The target was an integrating conjugative element protein.

Target sequence: MNRRRWVTLCICLWWTVGALGAPSQLPDPRALTWALPVHSTRLSPGAVSPRTLKLPGFTPLFLVGHDAASLEWLAKHAQTLQDLGASGLAVEVADAPALRRIQAAAPGLDIWPVSGDDIAERLELEHYPVLITPTGLEQ

Starting minibinder sequence: DPDEAFFDRFWRHDPEESIEAFSPPALFARTLRRRLEEAPPGELSPEERRAMRAAYRAAAAEFRRLYGPRYEEIFAQ

Predicted starting complex, target first:
């Protein structure tokens, strides 16, 4: 009996969260073909060494390009990224087919075609693919 | 536009690398604003400019939705 009452309260919170979690006002990432091409002059495909960061409250963010290594990395880590609630930037995307290939590698994730130069400059990043978390960089 | 004004105030208030500056709406808004301001004449069609401007407003609105309560409290102090 008491466990049913707690489940009911969770359902009510989901209703309230649904109202608080109104759809994002950001455009659908799949409709952003007009934003292409995207280039990131500070970033290129390559290895990323793990590094400690102290960014409490930072939402996990991953950077990928249209290169084969990025696509393989996305396919390998898609479930982990989804479990983290991570958002993605497609930081090097030539055209709509390339954007679709990136998004198709991880269909449960939002991946926006956005330059990574601002975050790369601030975090001294040189390479993608990379996951940025509150505690560090991970490839 | 109140959402754009809020986003601009955030950048003036916190020129440091706050974590909110790395949120997806902030990164998107800055990228769009930079393209709109820096594109050479004729590089972007009028349609592309309108779409980027609308997307910039949407990103600024999303940023305010996420961080407005925090920064409105700070700005009131």
């Amino acid at each position: 009996m008491n466990r049913r009452r707690w489940v009911t309260l969770c359902i009510c919170l989901w209703w309230t969260v649904g109202a608080l979690g109104a759809p994002s006002q950001l455009p659908d990432p799949r409709a952003l073909t007009w934003a292409l091409p995207v280039h990131s002059t500070r970033l290129s495909p390559g290895a990323v060494s793990p590094r400690t960061l102290k960014l409490p409250g930072f939402t996990p963010l991953f950077l990928v390009g249209h290169d084969a290594a990025s696509l393989e990395w996305l396919a390998k880590h898609a479930q982990t990224l989804q479990d983290l609630g991570a958002s993605g930037l497609a930081v090097e995307v030539a055209d709509a087919p390339a954007l679709r290939r990136i998004q198709a590698a991880a269909p449960g994730l939002d991946i926006w075609p956005v330059s990574g130069d601002d975050i790369a400059e601030r975090l001294e990043l040189e390479h993608y693919p990379v996951l940025i978390t509150p505690t560090g960089l991970e490839q | 536009d109140p959402d754009e004004a809020f986003f601009d105030r955030f950048w003036r208030h916190d020129p440091e690398e706050s974590i909110e500056a790395f949120s997806p709406p902030a990164l998107f808004a800055r990228t769009l604003r930079r393209r709109l301001e820096e594109a050479p004449p004729g590089e972007l069609s009028p349609e592309e400019r309108r779409a980027m401007r609308a997307a910039y407003r949407a990103a600024a609105a999303e940023f305010r939705r996420l961080y407005g309560p925090r920064y409105e409290e700070i700005f009131a102090q």

All structures and binding outcomes described here were predicted by computer rather than measured.

## Variant 1: position 24

The binder variant with valine in place of Pro24 was predicted to be affinity-enhancing. In helix 2 of the binder, proline had rested against target Ser87, whereas valine met target Trp112. An aromatic ring probably made a better partner for a nonpolar side chain than a small polar residue did. This variant became the working design.

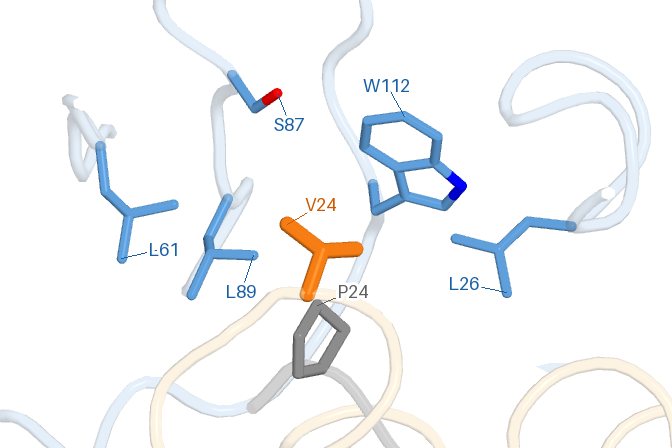
Valine (orange) in place of binder Pro24 (gray), with target residues including Ser87 and Trp112 in blue. These views use one predicted model apiece and draw its polar contacts as dashes; some don't hold up in repeat predictions, and the text doesn't count them.

## Variant 2: position 28

Relative to the working design, leucine in place of Phe28 seemed to leave predicted complex formation essentially unaffected. Leucine retained contact with target Pro27 and Val114 but lost target Leu32. Nearby, binder Thr31 engaged target Val114 and hydrogen-bonded to the backbone of target Ser115, perhaps offsetting the loss. Phe28 was kept.

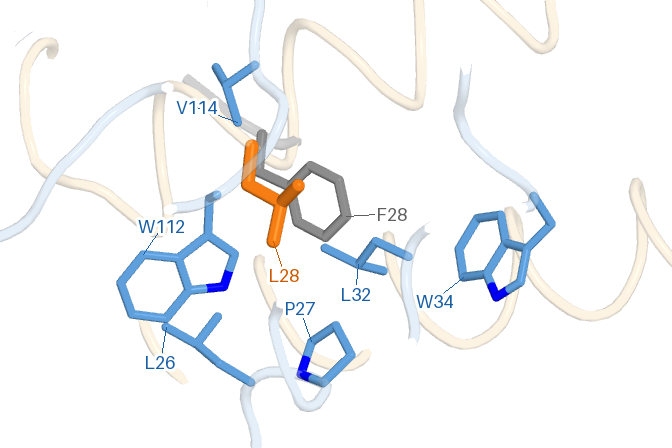
Leucine in place of binder Phe28, with target Pro27, Leu32 and Val114.

## Variant 3: position 52

The predicted consequence of arginine in place of Met52, in helix 3, was roughly preserved binding. Both side chains lay against target Trp34, suggesting that the flexible hydrocarbon stem of arginine could stand in for methionine. Binder Arg35 lost its hydrogen bond to the backbone of target Ala35 without evident cost. Met52 was retained.

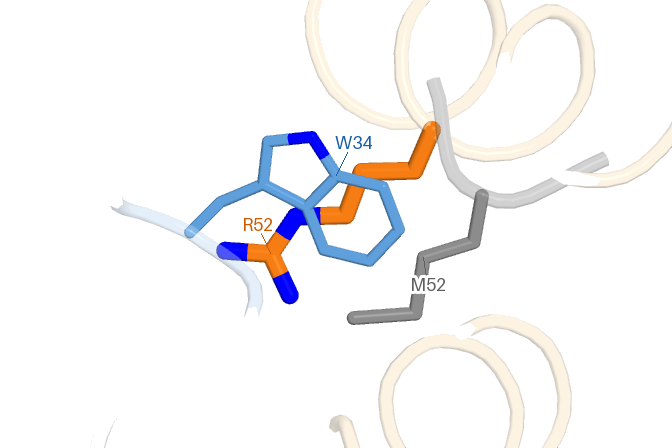
Arginine in place of binder Met52, with target Trp34.

## Variant 4: positions 19, 25 and 61

With serine in place of Ile19, asparagine in place of Pro25 and isoleucine in place of Ala61, the variant was expected to bind more weakly than the working design. The loop isoleucine had spanned target Leu55, Gly57 and Phe58; serine reached only the last. Position 25 still touched target Leu26, and position 61 made no lasting contact in either form. Reduced hydrophobic coverage was a plausible cause, but the substitutions were not separated. None was kept.

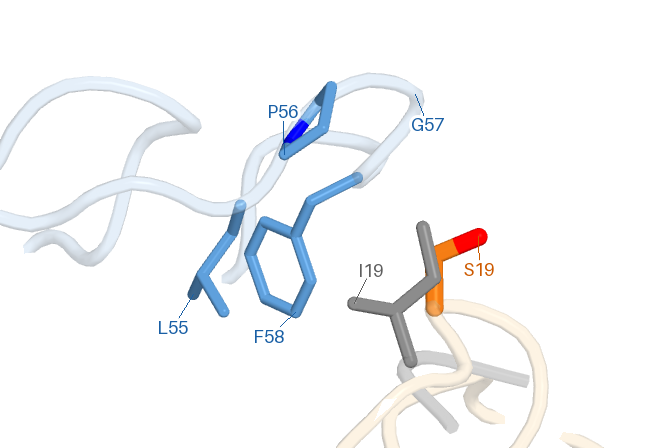
Serine in place of binder Ile19, with target Leu55, Pro56, Gly57 and Phe58.

## Variant 5: position 55

The variant with methionine in place of Ala55 was predicted to be affinity-lowering. Alanine had sat against target Trp34, and methionine extended to target Pro27 as well. The added contact brought no net benefit, possibly because helix 3 lay too close to the target to accommodate a long side chain comfortably. Alanine stayed.

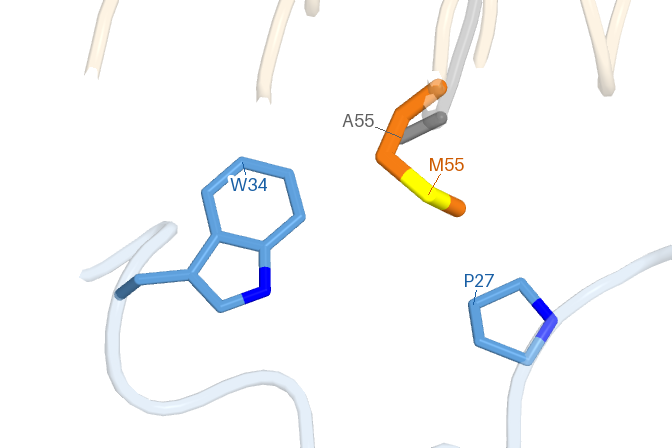
Methionine in place of binder Ala55, with target Pro27 and Trp34.

## Variant 6: positions 31, 34 and 58

Relative to the working design, serine in place of Thr31, valine in place of Arg34 and leucine in place of Ala58 together seemed to favor complex formation in the prediction. Leucine settled against target Pro27, which alanine had only grazed. Position 31 remained marginal, and valine gave up the salt bridge to target Asp118. Elsewhere, binder Val24 gained contact with target Leu26, and binder Glu62 with target Gln25. Better packing may have outweighed the lost charge pair, though no single substitution could be credited. All three entered the working design.

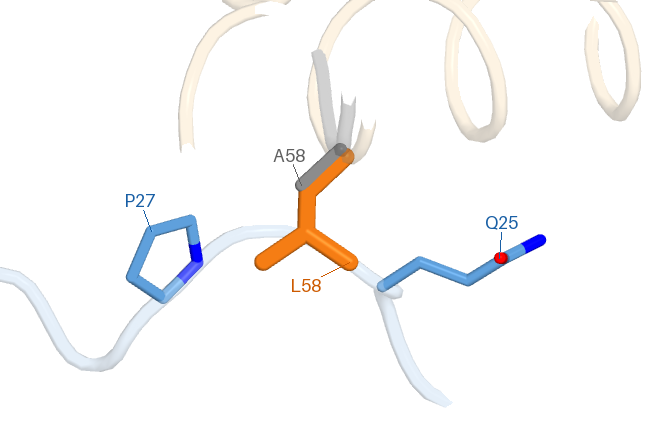
Leucine in place of binder Ala58, with target Gln25 and Pro27 and the earlier binder superimposed on the new pose.

## Variant 7: positions 55 and 67

The computed consequence of tryptophan in place of Ala55 and serine in place of Tyr67 was weakened binding. Tryptophan reached beyond target Trp34 to target Pro27, Leu32 and Ala35, but binder Leu58 lost target Pro27 and binder Glu62 lost target Ser24. Neither residue at position 67 engaged the target consistently. Crowding at position 55 would agree with the methionine result, although an indirect effect of the serine remained possible. Both substitutions were dropped.

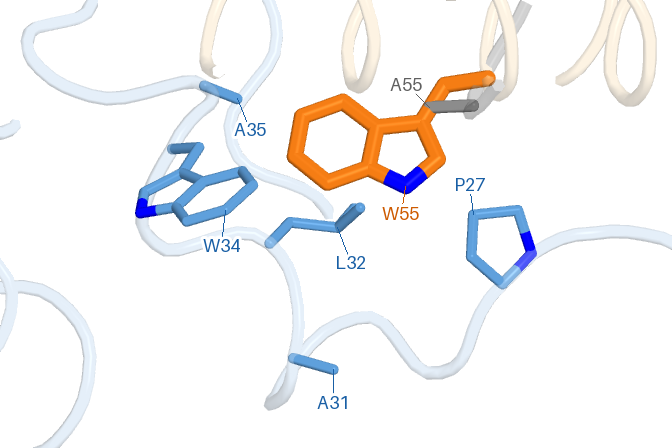
Tryptophan in place of binder Ala55, with target Pro27, Leu32, Trp34 and Ala35.

## Variant 8: positions 16 and 19

With serine in place of Glu16 and phenylalanine in place of Ile19, the variant was expected to bind about as well as the working design. Position 16 lost its backbone hydrogen bond to target Arg122, and phenylalanine contacted target Gly57 and Phe58 but not target Leu55. A different large hydrophobic residue apparently served this patch adequately. Neither substitution was adopted.

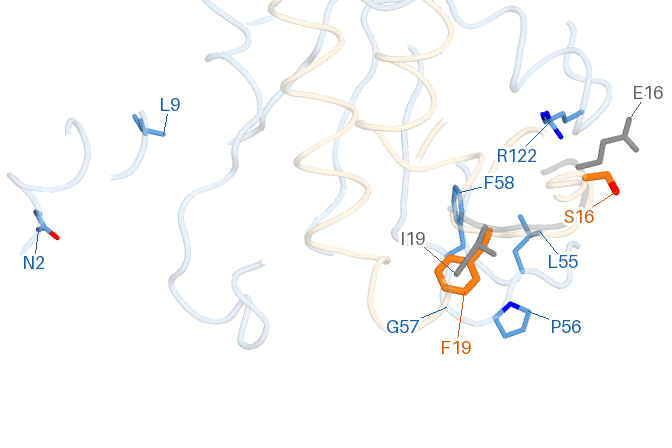
Phenylalanine in place of binder Ile19 and serine in place of binder Glu16, with target Leu55, Gly57, Phe58 and Arg122.

## Variant 9: position 17

The variant with glycine in place of Glu17 was predicted to be broadly affinity-preserving. Glutamate had only brushed target Arg122, and glycine made no persistent contact. Binder Pro15 and Glu16 lost their backbone hydrogen bonds to that arginine, and binder Val24 lost target Leu26, suggesting that these interactions were dispensable here. Glu17 remained.

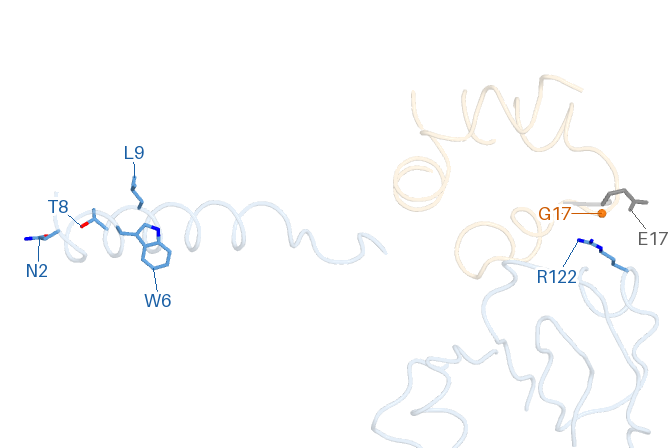
Glycine in place of binder Glu17, with target residues including Arg122.

## Variant 10: positions 22, 24 and 70

Relative to the working design, tryptophan in place of Phe22, tyrosine in place of Val24 and tryptophan in place of Arg70 seemed to disfavor modelled complex formation. Position 22 kept target Ile119 and Arg122 but exchanged the target's nonpolar Leu55, Phe58 and Leu123 for its charged Asp118. Tyrosine added target Ser87, while position 70 stayed disengaged. Binder Ile19, Pro25 and Leu58 also lost contacts, so the larger rings may have disturbed the overall fit. The set was discarded.

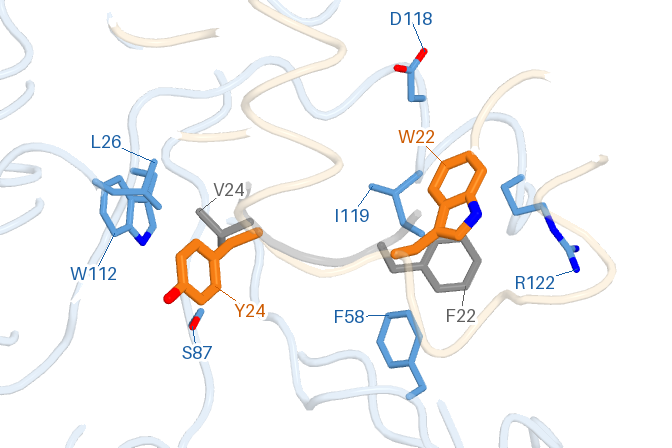
Tryptophan in place of binder Phe22 and tyrosine in place of binder Val24, with target Phe58, Ser87, Trp112, Asp118 and Ile119.

## Variant 11: position 52

The predicted consequence of isoleucine in place of Met52 was weakened binding. Contact with target Trp34 persisted, and binder Arg35 gained packing against target Ala35, but binder Pro15, Val24 and Glu62 lost interactions with target Arg122, Leu26 and Gln25, respectively. Since arginine had been tolerated here, branching close to the backbone may have been the difficulty. Methionine was kept.

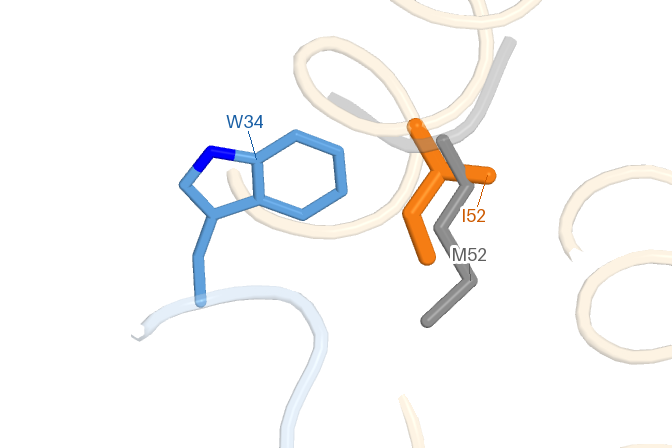
Isoleucine in place of binder Met52, with target Trp34.

## Variant 12: positions 17, 22 and 28

With aspartate in place of Glu17 and leucine in place of both Phe22 and Phe28, predicted binding was about the same as for the working design. Aspartate had no stable target partner. Binder Leu22 lost target Leu55, binder Leu28 lost target Leu32, and binder Ile19 lost target Phe58. Both leucines preserved the other contacts of the rings they replaced, suggesting that nonpolar character mattered more than aromaticity. The working design was unchanged.

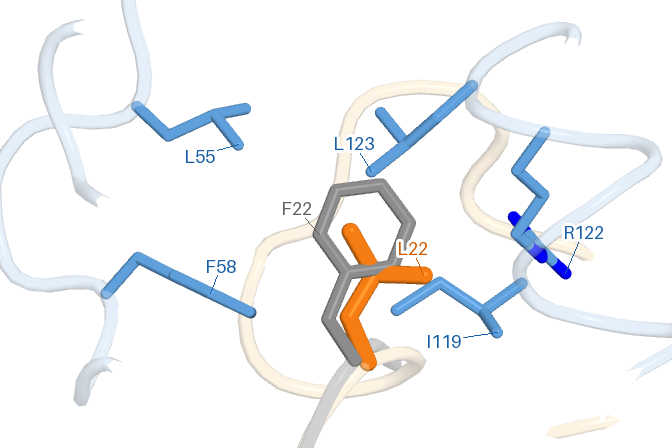
Leucine in place of binder Phe22, with target Leu55, Phe58, Ile119, Arg122 and Leu123.

## Variant 13: position 32

The variant with tryptophan in place of binder Leu32 was predicted to be strongly affinity-lowering. Leucine had lain against target Trp34, whereas tryptophan met target Ala35 instead. Binder Phe28 gained target Trp112, and binder Ile19 lost target Gly57. The bulky ring probably could not occupy the space beside target Trp34 that leucine had filled. Leucine was retained.

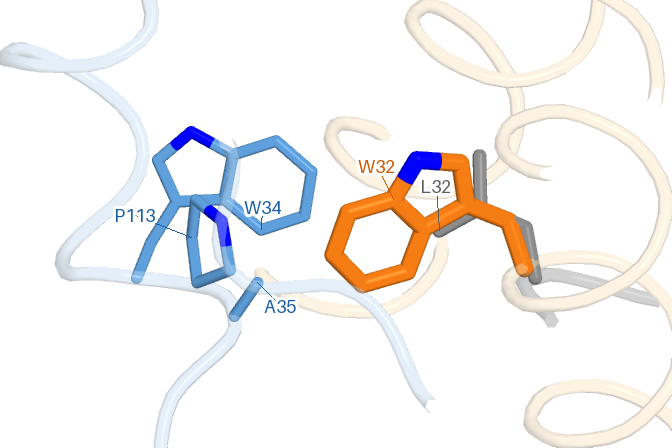
Tryptophan in place of binder Leu32, with target Trp34, Ala35 and Pro113.

## Variant 14: positions 22 and 34

Relative to the working design, leucine in place of Phe22 and arginine in place of Val34 seemed to favor predicted complex formation. Arginine restored the salt bridge to target Asp118, while leucine held target Phe58, Ile119, Arg122 and Leu123, losing only target Leu55. Binder Ser18 gained a backbone hydrogen bond to target Arg122, although binder Val24 and Glu62 lost some packing. Because Leu22 had appeared in a neutral variant, the salt bridge was the likelier contributor, but it was not tested alone. Both substitutions were carried forward.

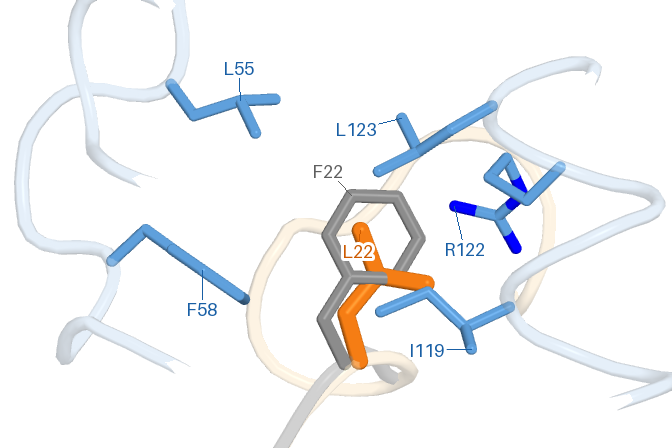
Leucine in place of binder Phe22, shown with target Leu55, Phe58, Ile119, Arg122 and Leu123.

## Variant 15: positions 16, 28 and 55

The computed consequence of isoleucine in place of Glu16, tyrosine in place of Phe28 and leucine in place of Ala55 was greatly weakened binding. Binder positions 15 and 16 lost their backbone hydrogen bonds to target Arg122, which formed a salt bridge with binder Asp14. Tyrosine traded target Pro27 for target Trp112 and a hydrogen bond to the backbone of target Pro113. The new leucine spread onto target Pro27 and Leu32, while binder Leu32 lost target Trp34 and binder Pro25 lost target Leu26. Crowding at position 55 was again plausible, though its share was unknown. None of the three was kept.

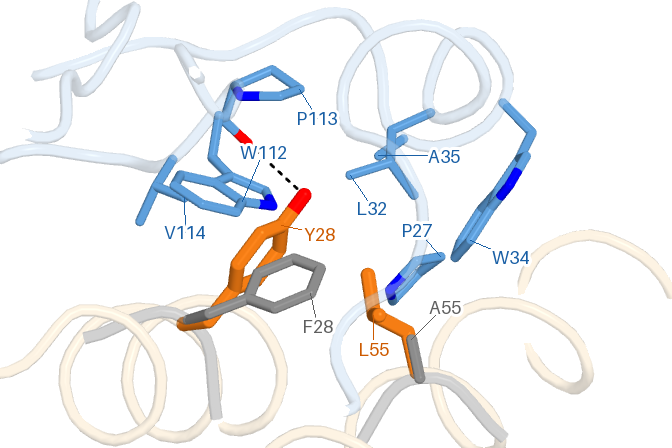
Tyrosine in place of binder Phe28 and leucine in place of binder Ala55, with target Pro27, Leu32, Trp34, Trp112 and Pro113.

## Variant 16: position 24

With proline in place of Val24, the variant was expected to bind more weakly than the working design. Proline left target Trp112 and only skimmed target Leu61 and Ser87, and binder Arg30 lost its packing and salt bridge with target Asp118. This reversal supported the inference from the first variant in a different sequence background. Valine stayed.

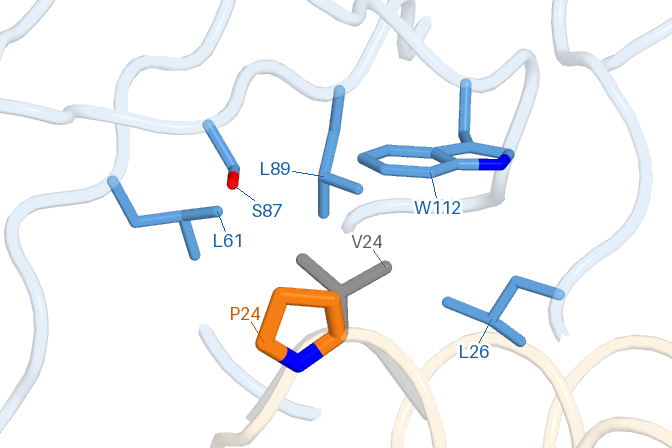
Proline in place of binder Val24, with target Leu61, Ser87 and Trp112.

## The resulting design

Variant 14 was the best overall, with predicted binding far better than that of the starting binder. It differed from the start by Leu22, Val24, Ser31 and Leu58, position 34 having returned to arginine.

Final sequence: DPDEAFFDRFWRHDPEESIEALSVPALFARSLRRRLEEAPPGELSPEERRAMRAAYRLAAAEFRRLYGPRYEEIFAQ

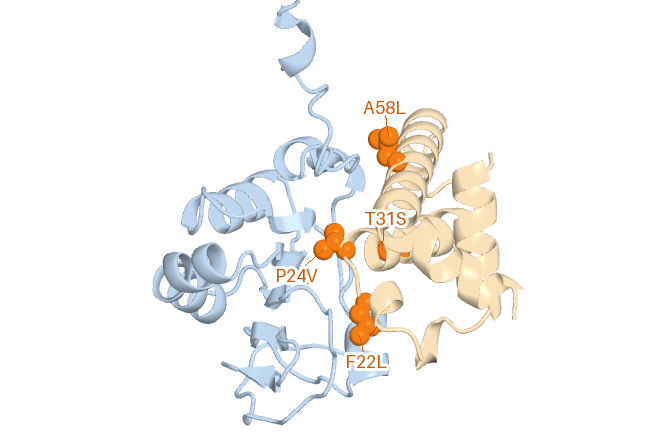
The final complex, with the target in pale blue, the binder in pale orange and side chains that differ from the start as orange spheres.

The predictions favored nonpolar side chains sized to their sites. In the binder loop, isoleucine or phenylalanine at 19 covered target Phe58, and leucine or phenylalanine at 22 covered target Ile119 and Leu123. In the helices, valine at 24 suited target Trp112, phenylalanine or leucine at 28 suited target Pro27 and Val114, and leucine at 58, tested only in combination, also met target Pro27. Around target Trp34, the preferred arrangement was leucine at 32, a flexible chain such as methionine at 52, and alanine at 55. Among polar contacts, the best design paired arginines at 30 and 34 with target Asp118 and offered its loop backbone to target Arg122.

The predictions disfavored proline at binder position 24, tryptophan at 32, isoleucine at 52 and every variant that enlarged 55. Serine at 19 and larger rings at 22, 24 or 28 were suspect as well, though seen only in combinations. Extra bulk was generally best avoided where it gained contacts at the expense of neighboring ones.